# Tuning a minibinder against a helical face of a DUF2153 protein

The binder covers a helical surface on a DUF2153 domain-containing protein from Thermoprotei, where aromatic and aliphatic side chains lie among charged ones.

Target sequence: MSEFVKLFAANLTNWVEAQKAFLDTVEAVEKNLENADRLELILTTRAAFSHMVKTIEAFDKWLQDPFIVGHMPREMLLDVQRSVWEILKKLLELDIRHTTAFRDMLLKLSEDGKLNPVFFMPRGEQKPEERFRVSY

Starting minibinder, 75 residues: MSFLEAFIRFVSALRLLADLDPDSRVIVPLPGVESEEELEEFIEEVEEYVGDLIEIIEKIEKDGIPSVVVKRRRR

Modelled complex:
């Protein structure tokens, strides 16, 4: 029983380190973003974010078990929580920064008459995008 | 029940802010939060970690579920 809790704690810690490694990879791509594809960076950032959120949900089942949570060191849980916030915040900052820059580029091209209207026309005008993007 | 459930829902909603205009607002239900004390603790945690990116504008109740109204801070 306590061996199982130790194994779960180790897996959770290893998972946090894997997410840090993914973040490091995304940040390295940003630092080498000379003529790189900004859209690809945005999509990679979003994939990393989505993967992290989905895999947290896999841990949620175990963290709802009072025996498991009650036998895990409190300091470890707090360290994981802080690490998760830090990683997600950095991914969110990357997303906002580069999505804003991408939109600014499209608006400038539109003002200069260089943008194909199809690129500027959101596909979601025929689909309510906010309904698909708002979380409950 | 679990702060983890509220955390997951809140963080997932924050990702959506990147796609919206800065003035847009998102209502985030927090079904794992069962008391005013838990809500205040959750808000304090959110502001500690991401308060420089987002602003919690308002506390509301939607369909009997405590919720917060969030917007992205302007740079």
């Amino acid at each position: 029983m306590s061996e199982f809790v130790k194994l779960f704690a180790a897996n959770l810690t290893n998972w946090v380190e894997a997410q840090k490694a993914f973040l490091d990879t995304v940040e390295a791509v940003e630092k080498n973003l000379e003529n790189a594809d900004r859209l690809e960076l945005i999509l990679t950032t979003r994939a990393a974010f989505s993967h992290m959120v989905k895999t947290i949900e896999a841990f949620d089942k175990w963290l709802q078990d009072p025996f498991i949570v009650g036998h895990m060191p409190r300091e470890m849980l707090l360290d994981v929580q802080r690490s998760v916030w830090e990683i997600l915040k950095k991914l969110l900052e990357l997303d906002i920064r580069h999505t804003t820059a991408f939109r600014d580029m499209l608006l400038k091209l539109s003002e200069d008459g260089k943008l194909n209207p199809v690129f500027f026309m959101p596909r979601g005008e025929q689909k309510p995008e906010e309904r698909f993007r708002v979380s409950y | 029940m679990s702060f983890l459930e509220a955390f997951i829902r809140f963080v997932s909603a924050l990702r959506l802010l990147a796609d919206l205009d800065p003035d847009s607002r998102v209502i985030v239900p927090l079904p794992g939060v069962e008391s005013e004390e838990e809500l205040e603790e959750f808000i304090e945690e959110v502001e500690e970690y991401v308060g420089d990116l987002i602003e919690i504008i308002e506390k509301i109740e939607k369909d009997g579920i405590p919720s917060v109204v969030v917007k992205r801070r302007r740079r």

At the outset, binder helix 1 lies against target residues including F49, I56, L63 and L88, while helix 2 covers target W85, K89 and E93. The structures are computed, and every change in binding is a prediction model's assessment of the interface, not a measurement. Each trial is compared with the parent sequence, meaning the best design so far.

## 1. F7L/L53F

Predicted affinity falls with F7L/L53F, and the pair is dropped. On helix 1, leucine at position 7 still touches target V84 and W85 but no longer reaches L88. On helix 2, the new F53 trades target K89 for I96, and K89 also loses its salt bridge to binder D52 and its backbone hydrogen bond with Y49. Either mutation could be responsible.

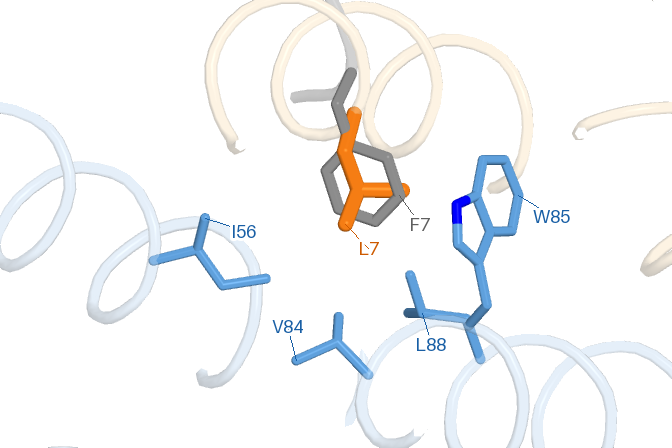
F7L beside target I56, V84, W85 and L88, with the old side chain gray, the new one orange and target residues blue. Here and below, any dashes link polar atoms that lie close in one sampled model; the text counts only contacts that most of the models share.

## 2. P29M/D52N

P29M/D52N brings a large predicted loss and is discarded. In the parent sequence, P29 on strand 1 has no consistent target contact, whereas D52 on helix 2 forms a salt bridge with target K89. Removing that charge is the likelier cause, though the model cannot place the variant reliably.

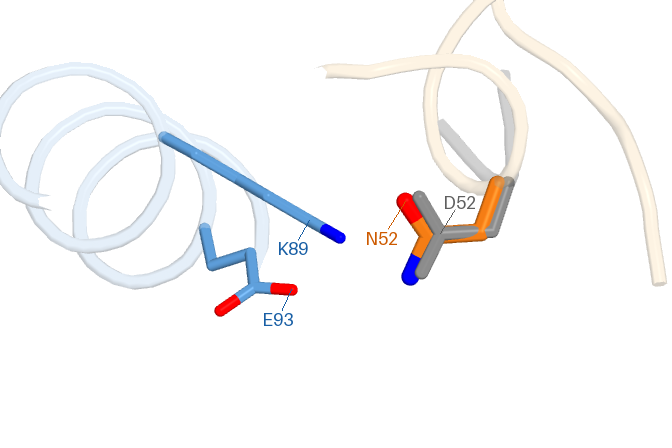
D52N overlaid on the parent's pose, near target K89 and E93.

## 3. E45L/R72D

By the model, E45L/R72D is far less likely to bind, so the parent sequence stays. Binder E45 on helix 2 hydrogen bonds to target Q81 and W85, which a leucine side chain cannot do. Binder R72 on strand 3 rests against target I96, and aspartate is shorter and oppositely charged. Both may matter, but no dependable complex emerges.

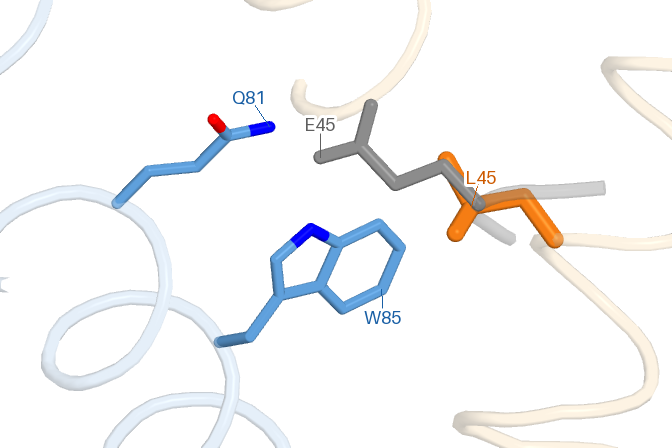
E45L with target Q81 and W85.

## 4. L4R/P29L

Predicted binding is sharply reduced by L4R/P29L, which is not kept. Binder L4, early in helix 1, sits against target I56, D60 and L63, while P29 has no steady partner. The variant's placement is uncertain, but a long, charged arginine probably suits this largely nonpolar spot poorly.

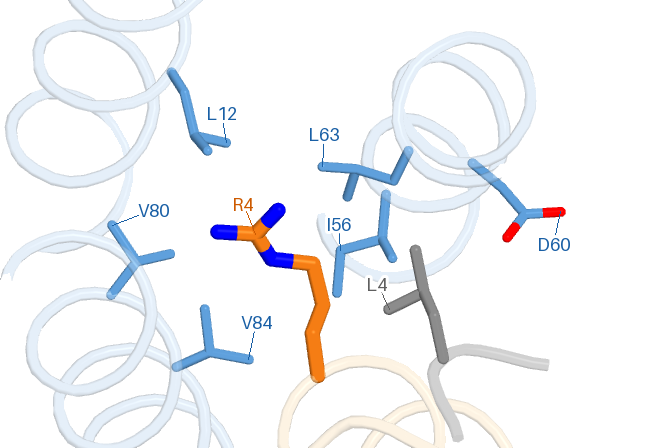
L4R superimposed on the parent's pose, among target L12, I56, D60, L63, V80 and V84.

## 5. F7I

Predicted affinity rises with F7I, which enters the parent sequence. Phenylalanine touches target V84, W85 and L88, whereas isoleucine touches Q81 and W85. Nearby, binder S2 picks up target L63 and binder L4 exchanges D60 for V80 and Q81, although binder I8 loses target E57. The smaller, branched side chain seems to let the start of helix 1 settle differently. Leucine was only tried alongside L53F, so the two isomers cannot be compared cleanly.

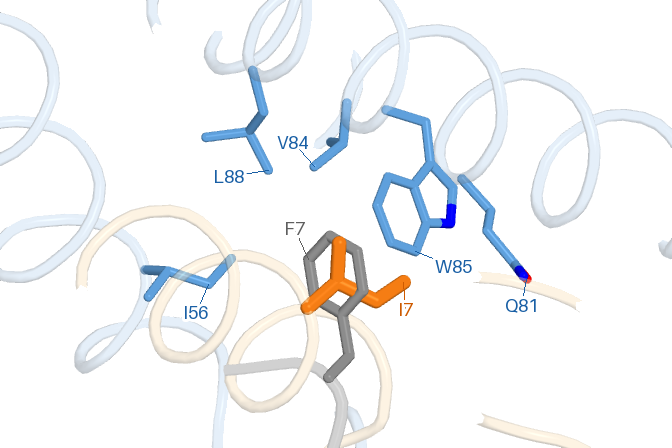
F7I with target I56, Q81, V84, W85 and L88.

## 6. M1F/Y49F

The modelled interface deteriorates badly with M1F/Y49F, and neither mutation is retained. The backbone hydrogen bond between the binder's first residue and target Q64 disappears, as does the contact of binder S2 with target L63. On helix 2, position 49 keeps its packing against target R82 and W85 and its backbone bond to K89. That points toward the N-terminus without clearing the loss of the tyrosine hydroxyl.

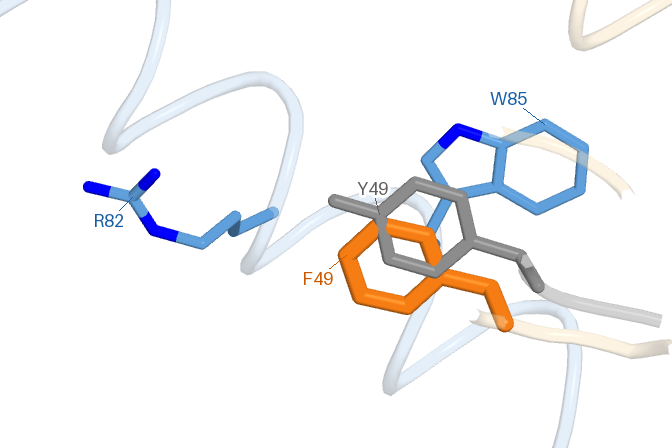
Binder Y49F against target R82 and W85.

## 7. R15K

R15K gives a large predicted loss and is set aside. Binder R15 on helix 1 lies against target F49, and the lysine variant has no trustworthy placement. Since the positive charge is preserved, shape or hydrogen bonding geometry may be the issue, but the contacts do not explain so large an effect.

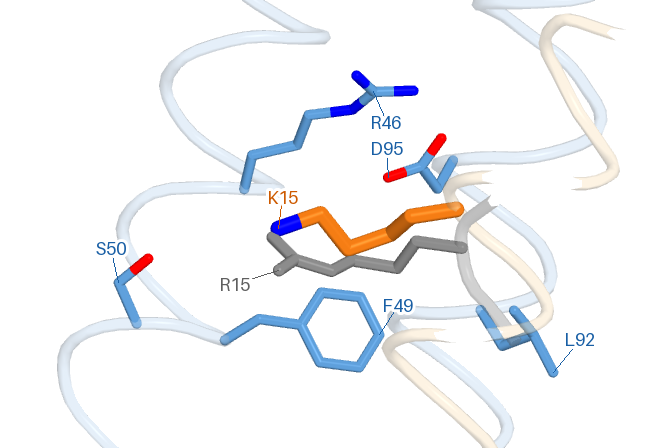
R15K overlaid on the parent's pose, with target R46, F49, S50, L92 and D95.

## 8. E5G

Predicted binding is essentially unchanged by E5G, and the parent sequence keeps its glutamate. On helix 1, E5 touches target I56 and D60 but brings a negative charge close to target E57 and D60. Glycine only grazes D60, so lost packing and relieved repulsion may roughly cancel.

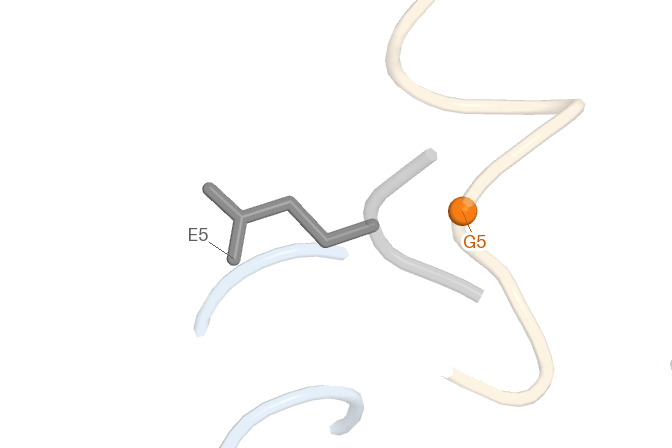
E5G with the old binder laid onto the new pose and no target residue near enough to draw.

## 9. D19F

With D19F, predicted affinity falls steeply, so aspartate stays. Binder D19, late in helix 1, forms a salt bridge with target R46. Phenylalanine instead leans on R46 and T99 and makes a backbone hydrogen bond to target R103, while binder S2, L4 and I7 lose contacts at the far end. The added packing apparently cannot replace the charge pair.

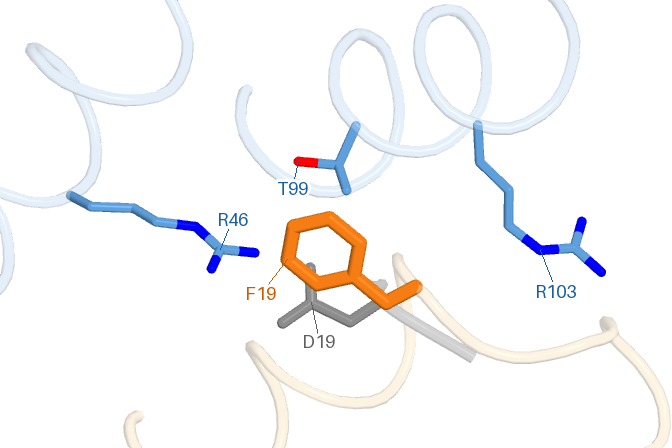
D19F near target R46, T99 and R103.

## 10. I8V/V50L

The modelled interface improves with I8V/V50L, and both mutations carry forward. On helix 1, I8 touches target W15, M52, V53, I56, V84 and L88, of which valine retains M52, V53 and L88. On helix 2, L50 meets target W85 and K89 just as valine did. Trimming position 8 may ease crowding, and leucine generally favors a helix more than valine does, but the contacts do not show which mutation helps.

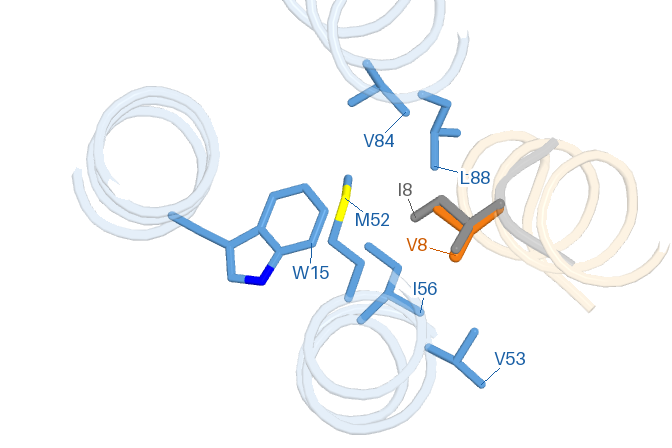
I8V among target W15, M52, V53, I56, V84 and L88.

## 11. E5Q/L50P

E5Q/L50P greatly reduces predicted binding and is dropped. Binder Q5 keeps target D60 but loses I56, and P50 keeps target W85 but loses K89. Because position 5 tolerates even glycine, suspicion falls on the proline, which lacks a backbone NH and may distort helix 2.

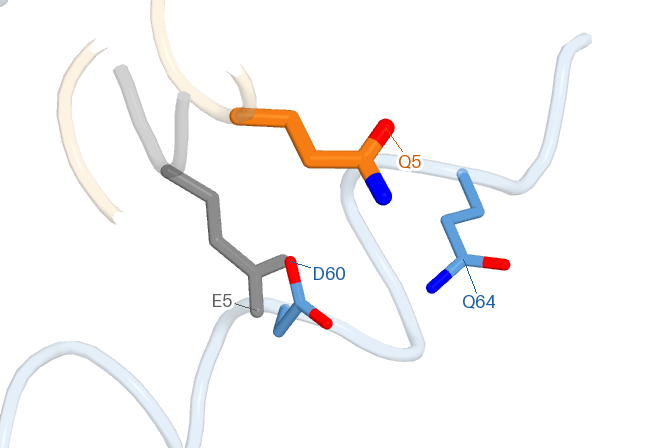
E5Q near target D60 and Q64, with the old binder laid onto the new pose.

## 12. F3Q/D21W

A large predicted loss follows F3Q/D21W, leaving the parent sequence as it is. Binder F3 on helix 1 rests on target Q81, while D21, in a loop, only brushes target R103. The model finds no convincing arrangement for the variant, so the missing ring, the bulky tryptophan or both could be to blame.

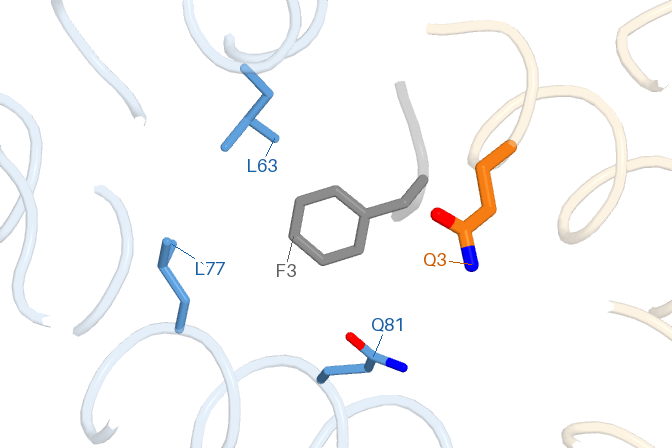
F3Q superimposed on the parent's pose, with target L63, L77 and Q81.

## 13. F3Y/R15Q

F3Y/R15Q yields a predicted gain and joins the parent sequence. Tyrosine preserves the ring and its contact with target Q81. Glutamine still lies against target F49 and adds a hydrogen bond to target D95. Elsewhere, binder F42 reaches target W85, although binder I7 and E45 let go of Q81. A neutral amide plausibly suits a site near both D95 and the positive target R46, but its contribution cannot be separated from that of F3Y.

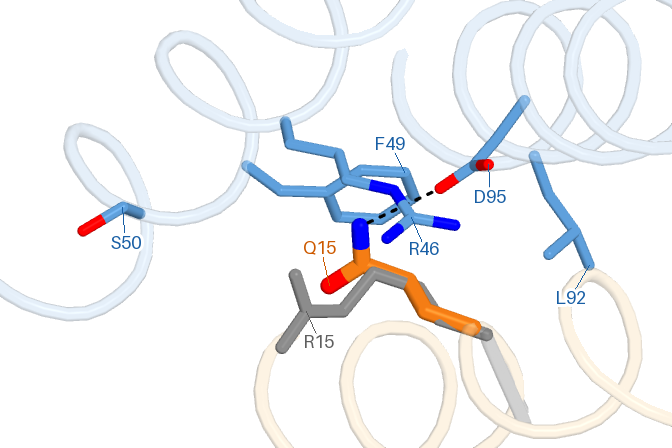
R15Q with target R46, F49, S50, L92 and D95.

## 14. S2A/L14M

The model rates S2A/L14M far less likely to bind, and it is not kept. In the N-terminal loop, binder S2 hydrogen bonds to target D60 through both side chain and backbone and touches L63. Alanine holds no stable contact, and the neighboring M1 loses its bond to target Q64. On helix 1, M14 meets target L92 as leucine does, making the missing serine hydroxyl the stronger suspect.

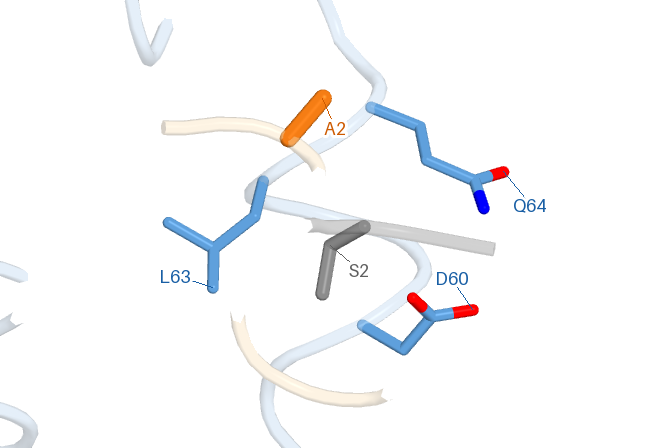
S2A beside target D60, L63 and Q64.

## 15. L4P

Predicted affinity falls heavily with L4P, so leucine remains. Binder L4 now nestles among target L12, L63, V80, Q81 and V84. Proline has less reach and constrains the backbone, which probably explains why the variant cannot be placed with confidence.

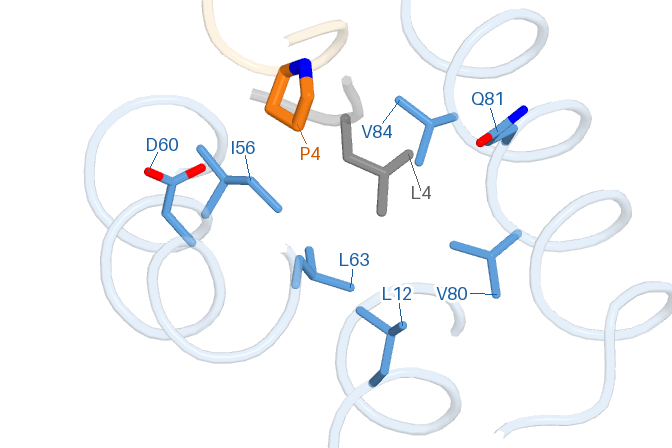
L4P overlaid on the parent's pose, among target residues including L12, L63, V80, Q81 and V84.

## 16. V8A/V11S

V8A/V11S strongly reduces predicted binding and is rejected. In the middle of helix 1, V8 contacts target M52, V53, I56 and L88, and V11 contacts target F49, W85, L88 and L92. No reliable pose is found for the variant. Shrinking both residues, and making one polar, likely leaves this hydrophobic stretch underfilled.

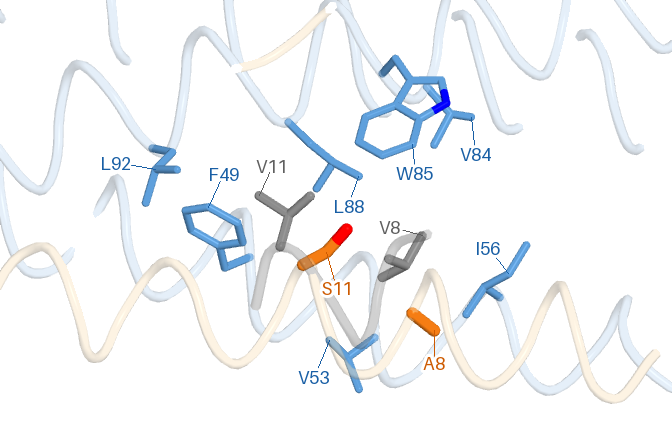
V8A and V11S laid onto the parent's pose, with target F49, V53, I56, V84, W85, L88 and L92.

## 17. S12F/V46M

The modelled interface deteriorates greatly with S12F/V46M, and the pair is discarded. On helix 1, S12 only skims target F49 and V53. In the variant the binder shifts, and F12 lightly touches target Y136 instead. On helix 2, position 46 loses target W85, as does F42. Either larger side chain could be pushing the binder out of place.

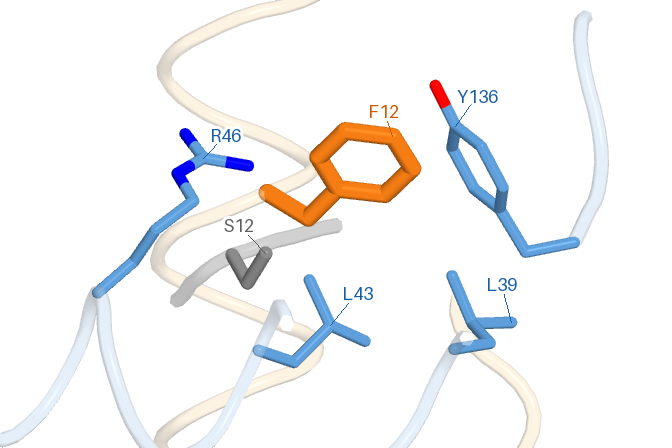
S12F with target L39, L43, R46 and Y136, the old binder laid onto the new pose.

## What this target wants from a binder

The best design carries F3Y/F7I/I8V/R15Q/V50L. Its predicted binding is far better than at the start, and its interface is modelled with confidence.

Final sequence: MSYLEAIVRFVSALQLLADLDPDSRVIVPLPGVESEEELEEFIEEVEEYLGDLIEIIEKIEKDGIPSVVVKRRRR

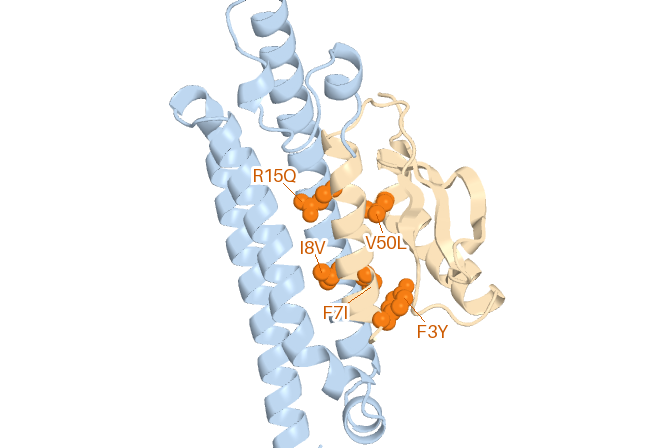
The final complex, with the target pale blue, the binder pale orange and side chains that differ from the start as orange spheres.

The predictions favor medium-sized aliphatic residues along binder helix 1. L4, I7, V8 and V11 cover the hydrophobic surface running from target L63 and V80 to F49 and L92. Fit seems to count for more than bulk, since isoleucine beats phenylalanine at position 7 while alanine and serine together at 8 and 11 fare poorly. From helix 2, binder F42, E45, V46, Y49 and L50 gather around target W85.

Around this core, the model favors specific polar partners: binder S2 with target D60, D19 with target R46, D52 with target K89, and Q15 with target D95, along with an aromatic residue at binder position 3. Of these, only D19 is supported by a lone mutation, and the rest are inferred from pairs. Binder E5 appears dispensable.

The predictions argue against proline at binder position 4, lysine at 15 and phenylalanine at 19. Less directly, they also discourage charge at position 4, proline at 50, altering the first two residues, and enlarging positions 12 and 46 together.